The target is a TcmI family type II polyketide cyclase from Streptomyces, possibly a single domain of it.

Target sequence: MEYQALMIRTIDPRHMDDVARIFAEHDRTTDLPRRIGVRRRELFEFHGLYLHLVESDVPFMDRLLEARKDPQFIEVDRKLDAFLRPYRDDTPTMAESRARSFYTWTG

Starting nanobody, numbered sequentially along the chain: EVQLVESGGGQVETGGSLRLSCQASGSISSMGRFAWFRQRPGKEREFVATIELPSGTTTYGSSVKGRFTISRDNAKSTVYLQMNSLKPEDTAVYYCYAYRVINESWGQGTQVTVSS

The two are predicted to dock like this:
């Protein structure tokens, strides 16, 4: 897919299933990810790091910003807040949480 | 989306104090997290302080630790930054910032000027 975002946070590994359940319910019971343009979501845990990959065939950042007003977006955000923290306490912003892509190869 | 309005900025002499306020509208109340950032002339925006709700846990940037205190009033949906022992280097536009995991909001900023 041509468009990607990789978000980094921290998680207690004991809560992986809780976070997965929150996203599974959101992704199954709403159409908000599709309206934003999200085609694939994948969550990884690595030594307390939470890695969240989002993929799309279209640019999705404008739709993501619009979605921030949507009650379904607000509710999933509220639920996730119980389990996820910024990578560092002094780098809380979305820009500081996004991994920088520096090489791409497509076969 | 949370709307944030800063107030309390102004001009003060070196060694003085100011208290900034950030009033939040919307739903980022007792479960939200708040931070202050600042942008000094010619510099990139930098972290000043954060407070996590409801725990009240705070973290400060090294240049302000011991001089600035972040606090909150949940009933008023307001976050404060008490700035003591101000220095000319503290001159900046100060921004309130609210966040959770996938949502964030910035205030428009309030100017603080510390004169010699």
């Amino acid at each position: 897919m041509e468009y990607q975002a990789l978000m980094i946070r921290t998680i207690d590994p004991r809560h992986m299933d809780d976070v997965a359940r929150i996203f599974a319910e959101h992704d199954r019971t709403t159409d908000l990810p599709r309206r934003i343009g999200v085609r694939r979501r994948e969550l990884f845990e690595f030594h307390g790091l939470y890695l969240h990959l989002v993929e799309s065939d279209v640019p999705f950042m404008d739709r993501l910003l619009e979605a921030r007003k949507d009650p379904q977006f607000i509710e999933v955000d509220r639920k996730l807040d119980a389990f996820l923290r910024p990578y560092r306490d002094d780098t809380p912003t979305m820009a500081e949480s996004r991994a920088r892509s520096f090489y791409t190869w497509t076969g | 989306e949370v709307q944030l309005v800063e107030s309390g900025g102004g001009q003060v002499e070196t060694g003085g104090s100011l208290r900034l306020s950030c009033q939040a509208s919307g739903s980022i109340s007792s479960m939200g997290r708040f931070a202050w950032f600042r942008q000094r002339p010619g510099k990139e925006r930098e972290f000043v302080a954060t407070i996590e709700l409801p725990s009240g846990t705070t973290t400060y940037g090294s240049s302000v630790k011991g001089r600035f205190t972040i606090s909150r009033d949940n009933a008023k949906s307001t976050v404060y930054l008490q700035m003591n022992s101000l220095k000319p280097e503290d001159t900046a536009v100060y921004y309130c910032y609210a966040y959770r995991v996938i949502n964030e909001s910035w205030g428009q900023g309030t100017q603080v000027t510390v004169s010699s």

All structures and binding outcomes here were predicted by computation, and none was measured.

## Round 1: E52 and E104

The nanobody received two swaps, E52→R in CDR2 and E104→D in CDR3. E52 had formed a salt bridge with target R85, while E104 lay against target M94 and hydrogen-bonded to its backbone.

Predicted binding was reduced, and the starting sequence remained the best design so far. D104 left M94 for a salt bridge and backbone hydrogen bond with target R68. R52 put a positive charge beside target R85, and trading attraction for repulsion probably cost more than any new bonds repaid.

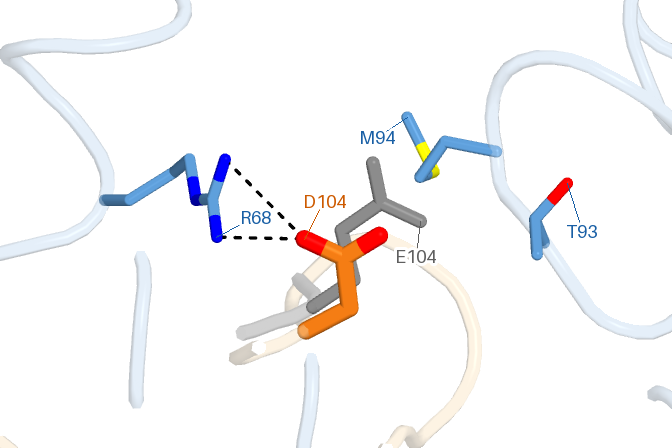
E104→D near target R68, T93 and M94, with the old side chain gray, the new one orange and target residues blue. Dashes in these pictures mark polar contacts in a single prediction; the text goes by what most predictions agree on, which may be fewer bonds.

## Round 2: T50 and N103

Next came T50→H in CDR2 and N103→K in CDR3. T50 only grazed target D89. N103 rested against target R68 and F73 and hydrogen-bonded to the R68 backbone.

The result was a large predicted loss, and both swaps were dropped. The variant could not be placed reliably on the target. Lysine may have been repelled by target R68 and K69, though the bulkier histidine could also have contributed.

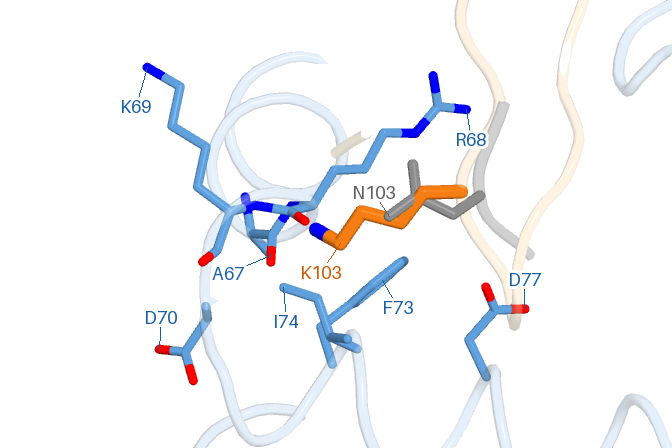
N103→K, overlaid on the earlier pose, near target R68, K69 and F73.

## Round 3: V101 and N103

V101→Y and N103→Q both altered CDR3. V101 nestled among target R9, L80, D81 and L84, its backbone hydrogen-bonding to target R9 and D77. N103 touched target R68 and F73.

This variant was a much poorer predicted binder and was discarded. Its position on the target was uncertain. Both side chains had grown, and a space suited to valine plausibly could not hold an aromatic ring.

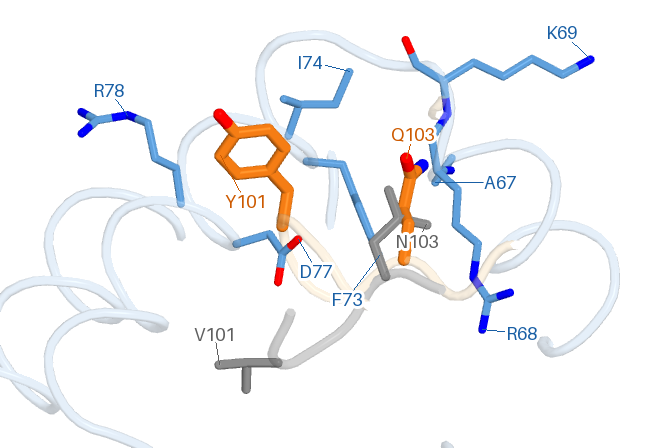
V101→Y and N103→Q, overlaid on the earlier pose, near target R68, F73 and D77.

## Round 4: I102 and E104

This round paired I102→E with E104→V. I102, in CDR3, leaned on target F73 and D77, with a backbone hydrogen bond to the latter. E104 contacted target M94.

The pair was predicted to be severely damaging and was rejected. No dependable complex emerged. Glutamate at 102 would bring negative charge to a hydrophobic spot beside target D77, and valine at 104 has no polar side chain to offer.

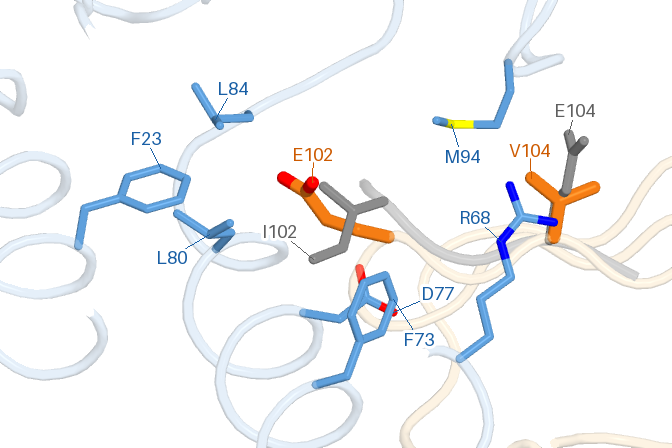
I102→E and E104→V, overlaid on the earlier pose, near target F73, D77 and M94.

## Round 5: Y99 and V101

The CDR3 swaps were Y99→L and V101→I. The Y99 ring lay against target P92, and V101 sat by target L80 and L84.

Predicted binding fell sharply, so neither was kept. The binding geometry was left unresolved. Aromatic rings stack well on proline, which leucine cannot imitate, and even isoleucine's extra carbon may have crowded position 101.

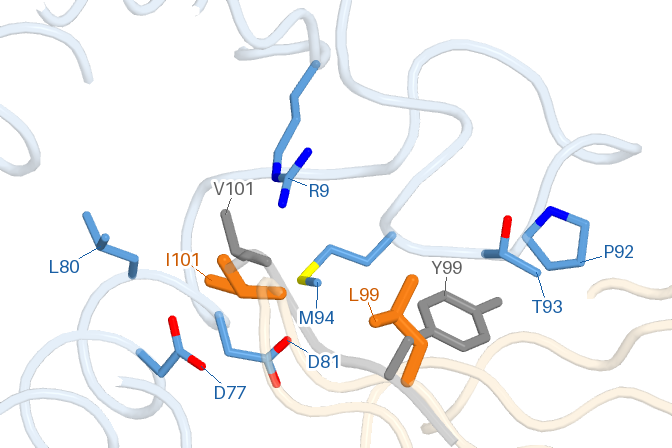
V101→I and Y99→L near target R9, L80, D81 and P92.

## Round 6: E52 and R100

E52→D accompanied R100→Q in CDR3. E52 paired with target R85, and R100 lay along a target helix at D77, R78 and D81.

A large predicted loss ruled the pair out. With no trustworthy model of the complex, the reasons are tentative. Aspartate may have been too short to reach target R85, while glutamine removed a positive charge from beside the helix's acidic residues.

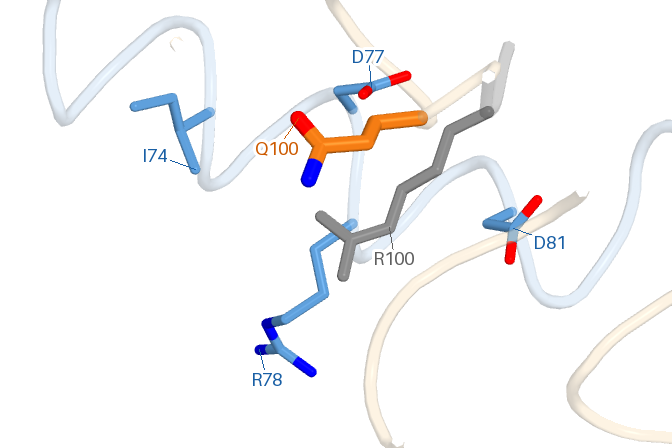
R100→Q, overlaid on the earlier pose, near target D77, R78 and D81.

## Round 7: S27 and I102

S27→L in CDR1 came with I102→F. S27 had no consistent contact with the target, whereas I102 touched target F73 and D77.

The variant was a better predicted binder and became the best design so far, carrying both swaps forward. L27 reached target I74. F102 kept isoleucine's contacts, extended to target L80 and added a backbone hydrogen bond to target R68. Elsewhere, binder T59 gained a hydrogen bond to target D89, while binder F37 and E104 loosened their contacts with target T93 and M94, respectively. Fuller coverage of hydrophobic surface probably helped, through either swap or both.

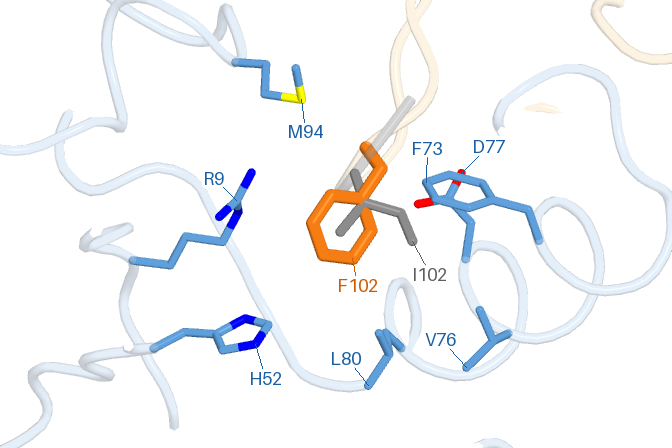
I102→F near target F73, V76, D77 and L80.

## Round 8: G32 and V101

G32→D in CDR1 was combined with V101→L. G32 just brushed target D81, which V101 also touched, along with target R9, L80 and L84.

Predicted binding was greatly reduced, and the round 7 design stood. The variant found no convincing placement. Aspartate may have been repelled by target D81, and leucine, longer and differently branched, may have fitted valine's niche badly.

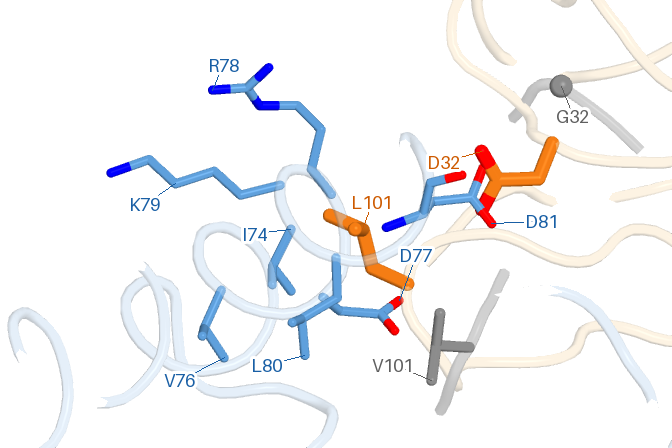
V101→L and G32→D, overlaid on the earlier pose, near target D77, L80 and D81.

## Round 9: R33 and Y99

Here the swaps were R33→K in CDR1 and Y99→I. R33 formed a salt bridge with target D81 while lying against the like-charged target R85. Y99 covered target P92.

They brought a large predicted loss and were abandoned. K33 shifted to target P86 and T91, giving up the salt bridge, and I99 moved to target M94. Binder R100 gained a salt bridge with target D77, but V101 and F102 each lost contact area. Preserving charge and hydrophobicity was apparently insufficient without the original shapes.

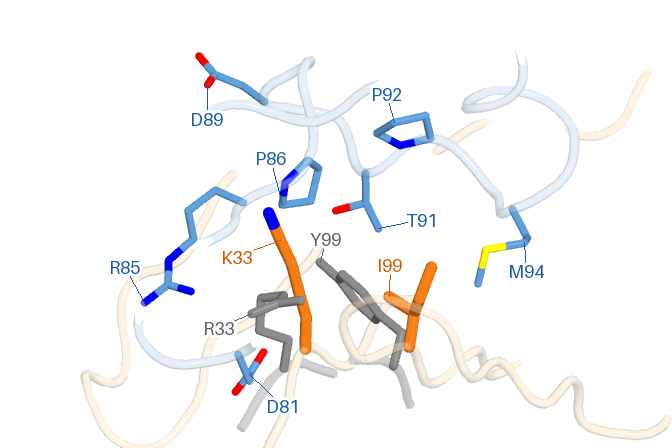
R33→K and Y99→I near target D81, P86, T91, P92 and M94.

## Round 10: R33 and Y99

The same positions received R33→D and Y99→W, replacing the partners of target D81 and P92.

This combination was predicted to be highly damaging and was set aside. The complex could not be modelled with confidence. Charge reversal would turn attraction to target D81 into repulsion, and tryptophan, although aromatic, may have been too broad for tyrosine's place.

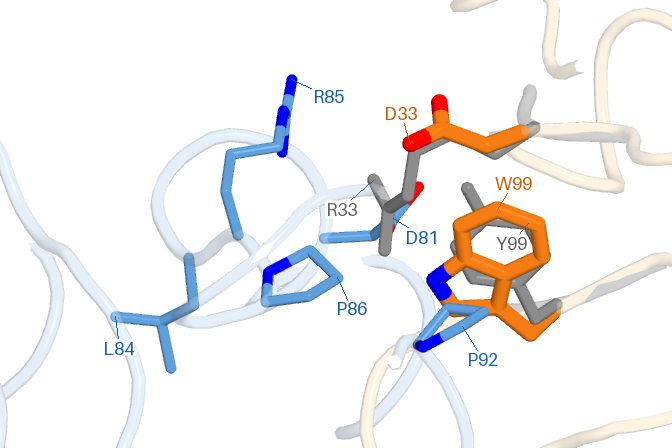
Y99→W and R33→D, overlaid on the earlier pose, near target D81, R85 and P92.

## Round 11: G32 and F102

G32→Y was tried with F102→N. G32 sat at the fringe of target D81, and F102 contacted target F73, D77 and L80.

The variant was a far poorer predicted binder and went no further. Its placement was unreliable. Small, polar asparagine probably covered the hydrophobic patch poorly, and tyrosine added bulk where glycine had needed almost no room.

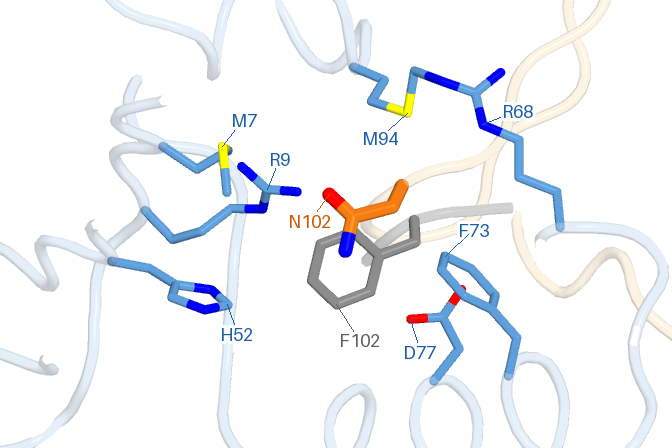
F102→N near target R68, F73, D77 and M94.

## Round 12: R33 and R100

R33→H and R100→E replaced two binder arginines. R33 was salt-bridged to target D81, and R100 ran alongside target D77, R78 and D81.

Predicted binding dropped steeply, and both arginines were retained. No clear binding mode appeared. Histidine is shorter and mostly neutral, and glutamate is negative, so the pair likely spoiled the charge match with the helix's aspartates.

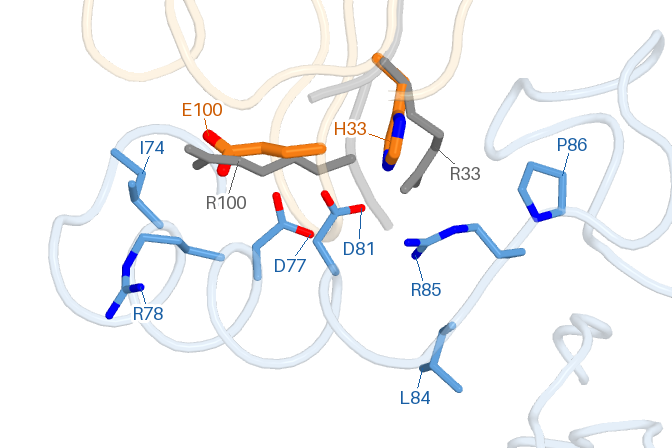
R100→E and R33→H, overlaid on the earlier pose, near target D77, R78, D81 and R85.

## Round 13: Y99 and F102

Y99→W was joined by F102→K. The outgoing rings had touched target P92 and the target F73–L80 patch, respectively.

Together they produced a large predicted loss and were discarded. The modelled arrangement was too uncertain to interpret. Lysine could in principle pair with target D77, but burying its charge among hydrophobic residues would be costly, and tryptophan's size may have added to the problem.

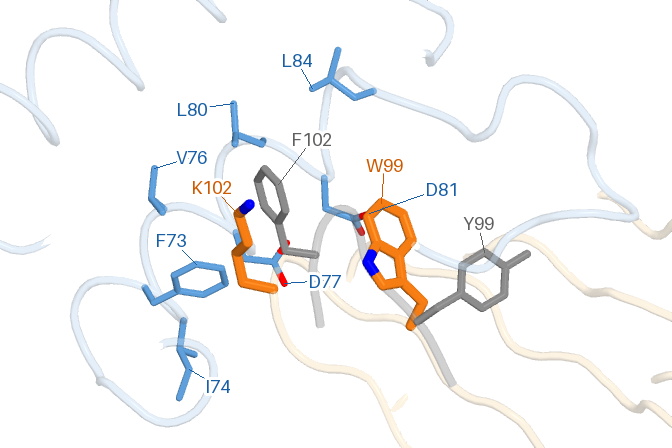
F102→K and Y99→W, overlaid on the earlier pose, near target F73, D77 and L80.

## Round 14: T59 and Y99

T59→V in CDR2 went with Y99→L. T59 touched and hydrogen-bonded to target D89, while Y99 rested on target P92.

Predicted binding was much reduced, leaving the best design so far in place. V59 still touched target D89 but lacked the hydroxyl for a hydrogen bond. L99 moved to target M94, as isoleucine had, and binder Y97 also lost target P92. This suggests that the Y99 ring helped hold its neighbours in position.

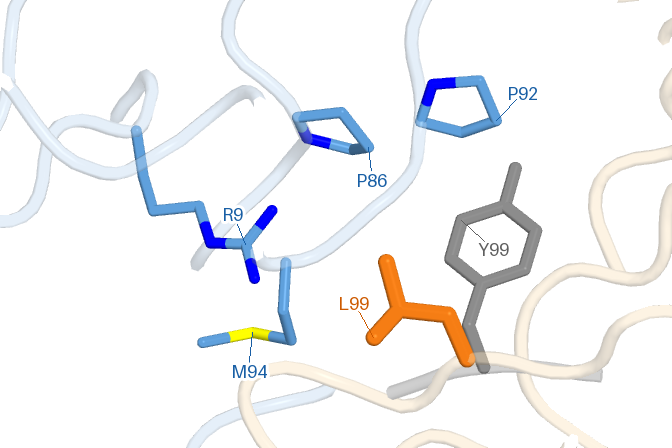
Y99→L near target R9, P86, P92 and M94.

## Round 15: V101 and F102

The adjacent swaps V101→R and F102→P affected residues that touched target L80 and made backbone hydrogen bonds to target D77.

The predicted loss was large, and neither was adopted. No credible complex was obtained. Arginine probably overfilled valine's space near the positive target R9. Proline lacks a backbone NH and restricts loop shape, so it may have disrupted the hydrogen bonding.

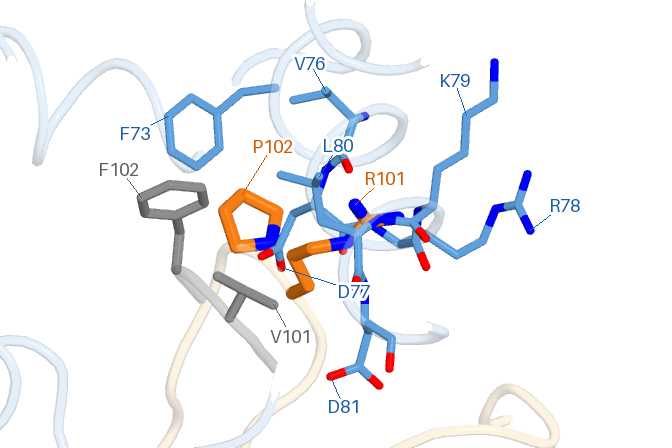
V101→R and F102→P, overlaid on the earlier pose, near target F73, D77, L80 and D81.

## Round 16: I28 and R33

Both swaps, I28→L and R33→A, lay in CDR1. I28 made no lasting target contact, while R33 paired with target D81.

The result, a much poorer predicted binder, was dropped. Its docking was ill-defined. Removing the salt bridge is the likelier cause, although leucine could have altered the loop's conformation.

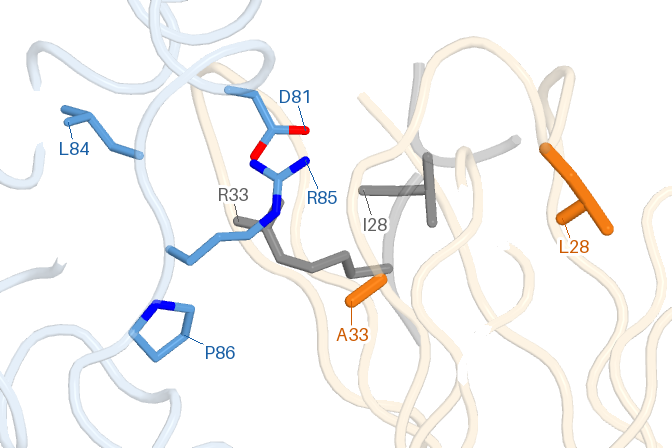
R33→A and I28→L, overlaid on the earlier pose, near target D81 and R85.

## Round 17: P54 and F102

P54→A in CDR2 was paired with F102→L. P54 had no regular contact with the target, and F102 lay against target F73, D77 and L80.

There was a predicted gain, and this variant became the best design so far. L102 kept phenylalanine's contacts and backbone hydrogen bonds, while A54 stayed clear of the target. Binder F37 regained target T93, and binder E104 again lay against target M94. Leucine may have filled the patch with less crowding, but an indirect effect of removing the proline cannot be excluded.

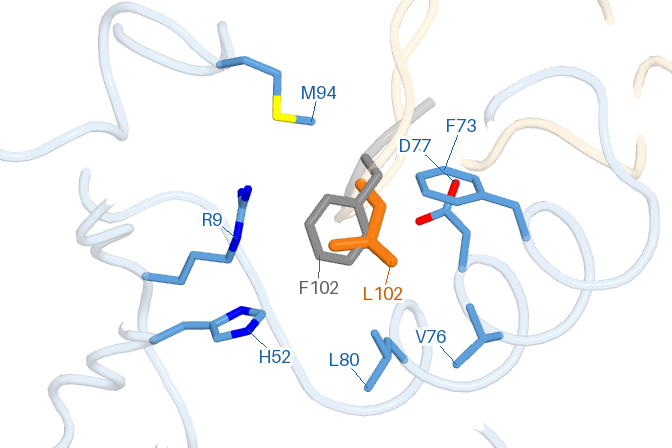
F102→L near target F73, V76, D77 and L80.

## Round 18: Y99 and E104

Y99→W was combined with E104→D. Y99 touched target P92. E104 now had a salt bridge with target R68 as well as its contact and hydrogen bond with target M94.

The swaps were predicted to be very damaging and were not kept. W99 left target P92 for target R9, R85, P86 and T91, and D104 kept hydrogen bonding but lost the salt bridge. Binder R33 also lost its salt bridge to target D81, and binder T59 its hydrogen bond to target D89. The larger ring may have displaced the nanobody, with new contacts failing to replace the old.

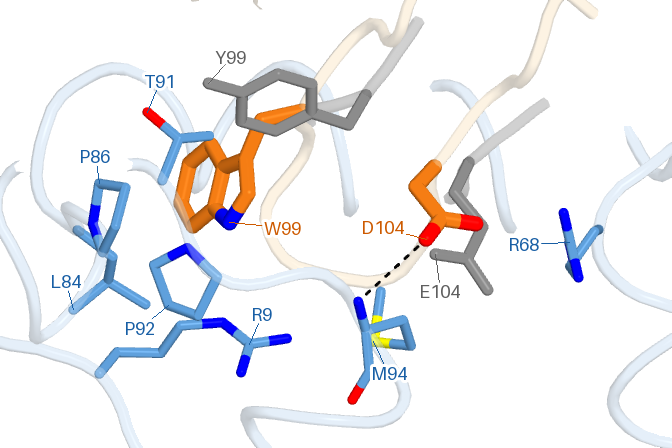
Y99→W and E104→D near target R9, R68, P86, T91 and P92.

## The resulting design

The round 17 design was the best overall. It differed from the start by S27→L, P54→A and I102→L, and was a far better predicted binder with a confidently modelled interface.

Final sequence: EVQLVESGGGQVETGGSLRLSCQASGLISSMGRFAWFRQRPGKEREFVATIELASGTTTYGSSVKGRFTISRDNAKSTVYLQMNSLKPEDTAVYYCYAYRVLNESWGQGTQVTVSS

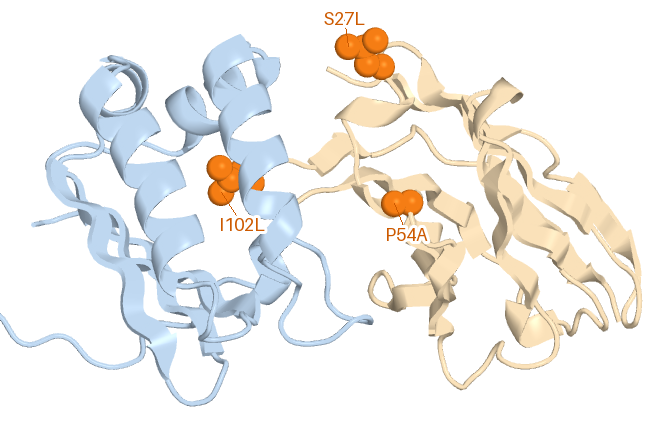
The whole final complex, with the target pale blue, the binder pale orange and side chains that differ from the start as orange spheres.

## What the predictions favor

Swaps always came in pairs, so individual preferences are inferences. The predictions favor a CDR3 fitted closely against the target's helices, with backbone hydrogen bonds to target R9, R68 and D77. Binder position 101 appears to need compact valine, since every larger replacement accompanied a large predicted loss. Position 102 suits a hydrophobic side chain against target F73 and L80, with leucine in the best design, and binder N103 fits beside target R68 and F73.

On the neighbouring target loop, the predictions favor tyrosine at binder 99 over target P92, supported by binder F37, Y97 and W106 around target P92 and T93. Binder F47 lies against target D90, and the binder T59 hydroxyl serves target D89. Binder L27 and A54 had no steady contacts in the final complex, so their roles remain uncertain.

The favored charges are arginines at binder 33 and 100, facing the helix bearing target D77 and D81, and glutamates at binder 52 and 104, reaching target R85 and R68. The predictions argue against reversing or shortening these residues, adding bulk at 32, 101 or 103, replacing the tyrosine at 99, or putting a polar residue, a charge or proline at 102.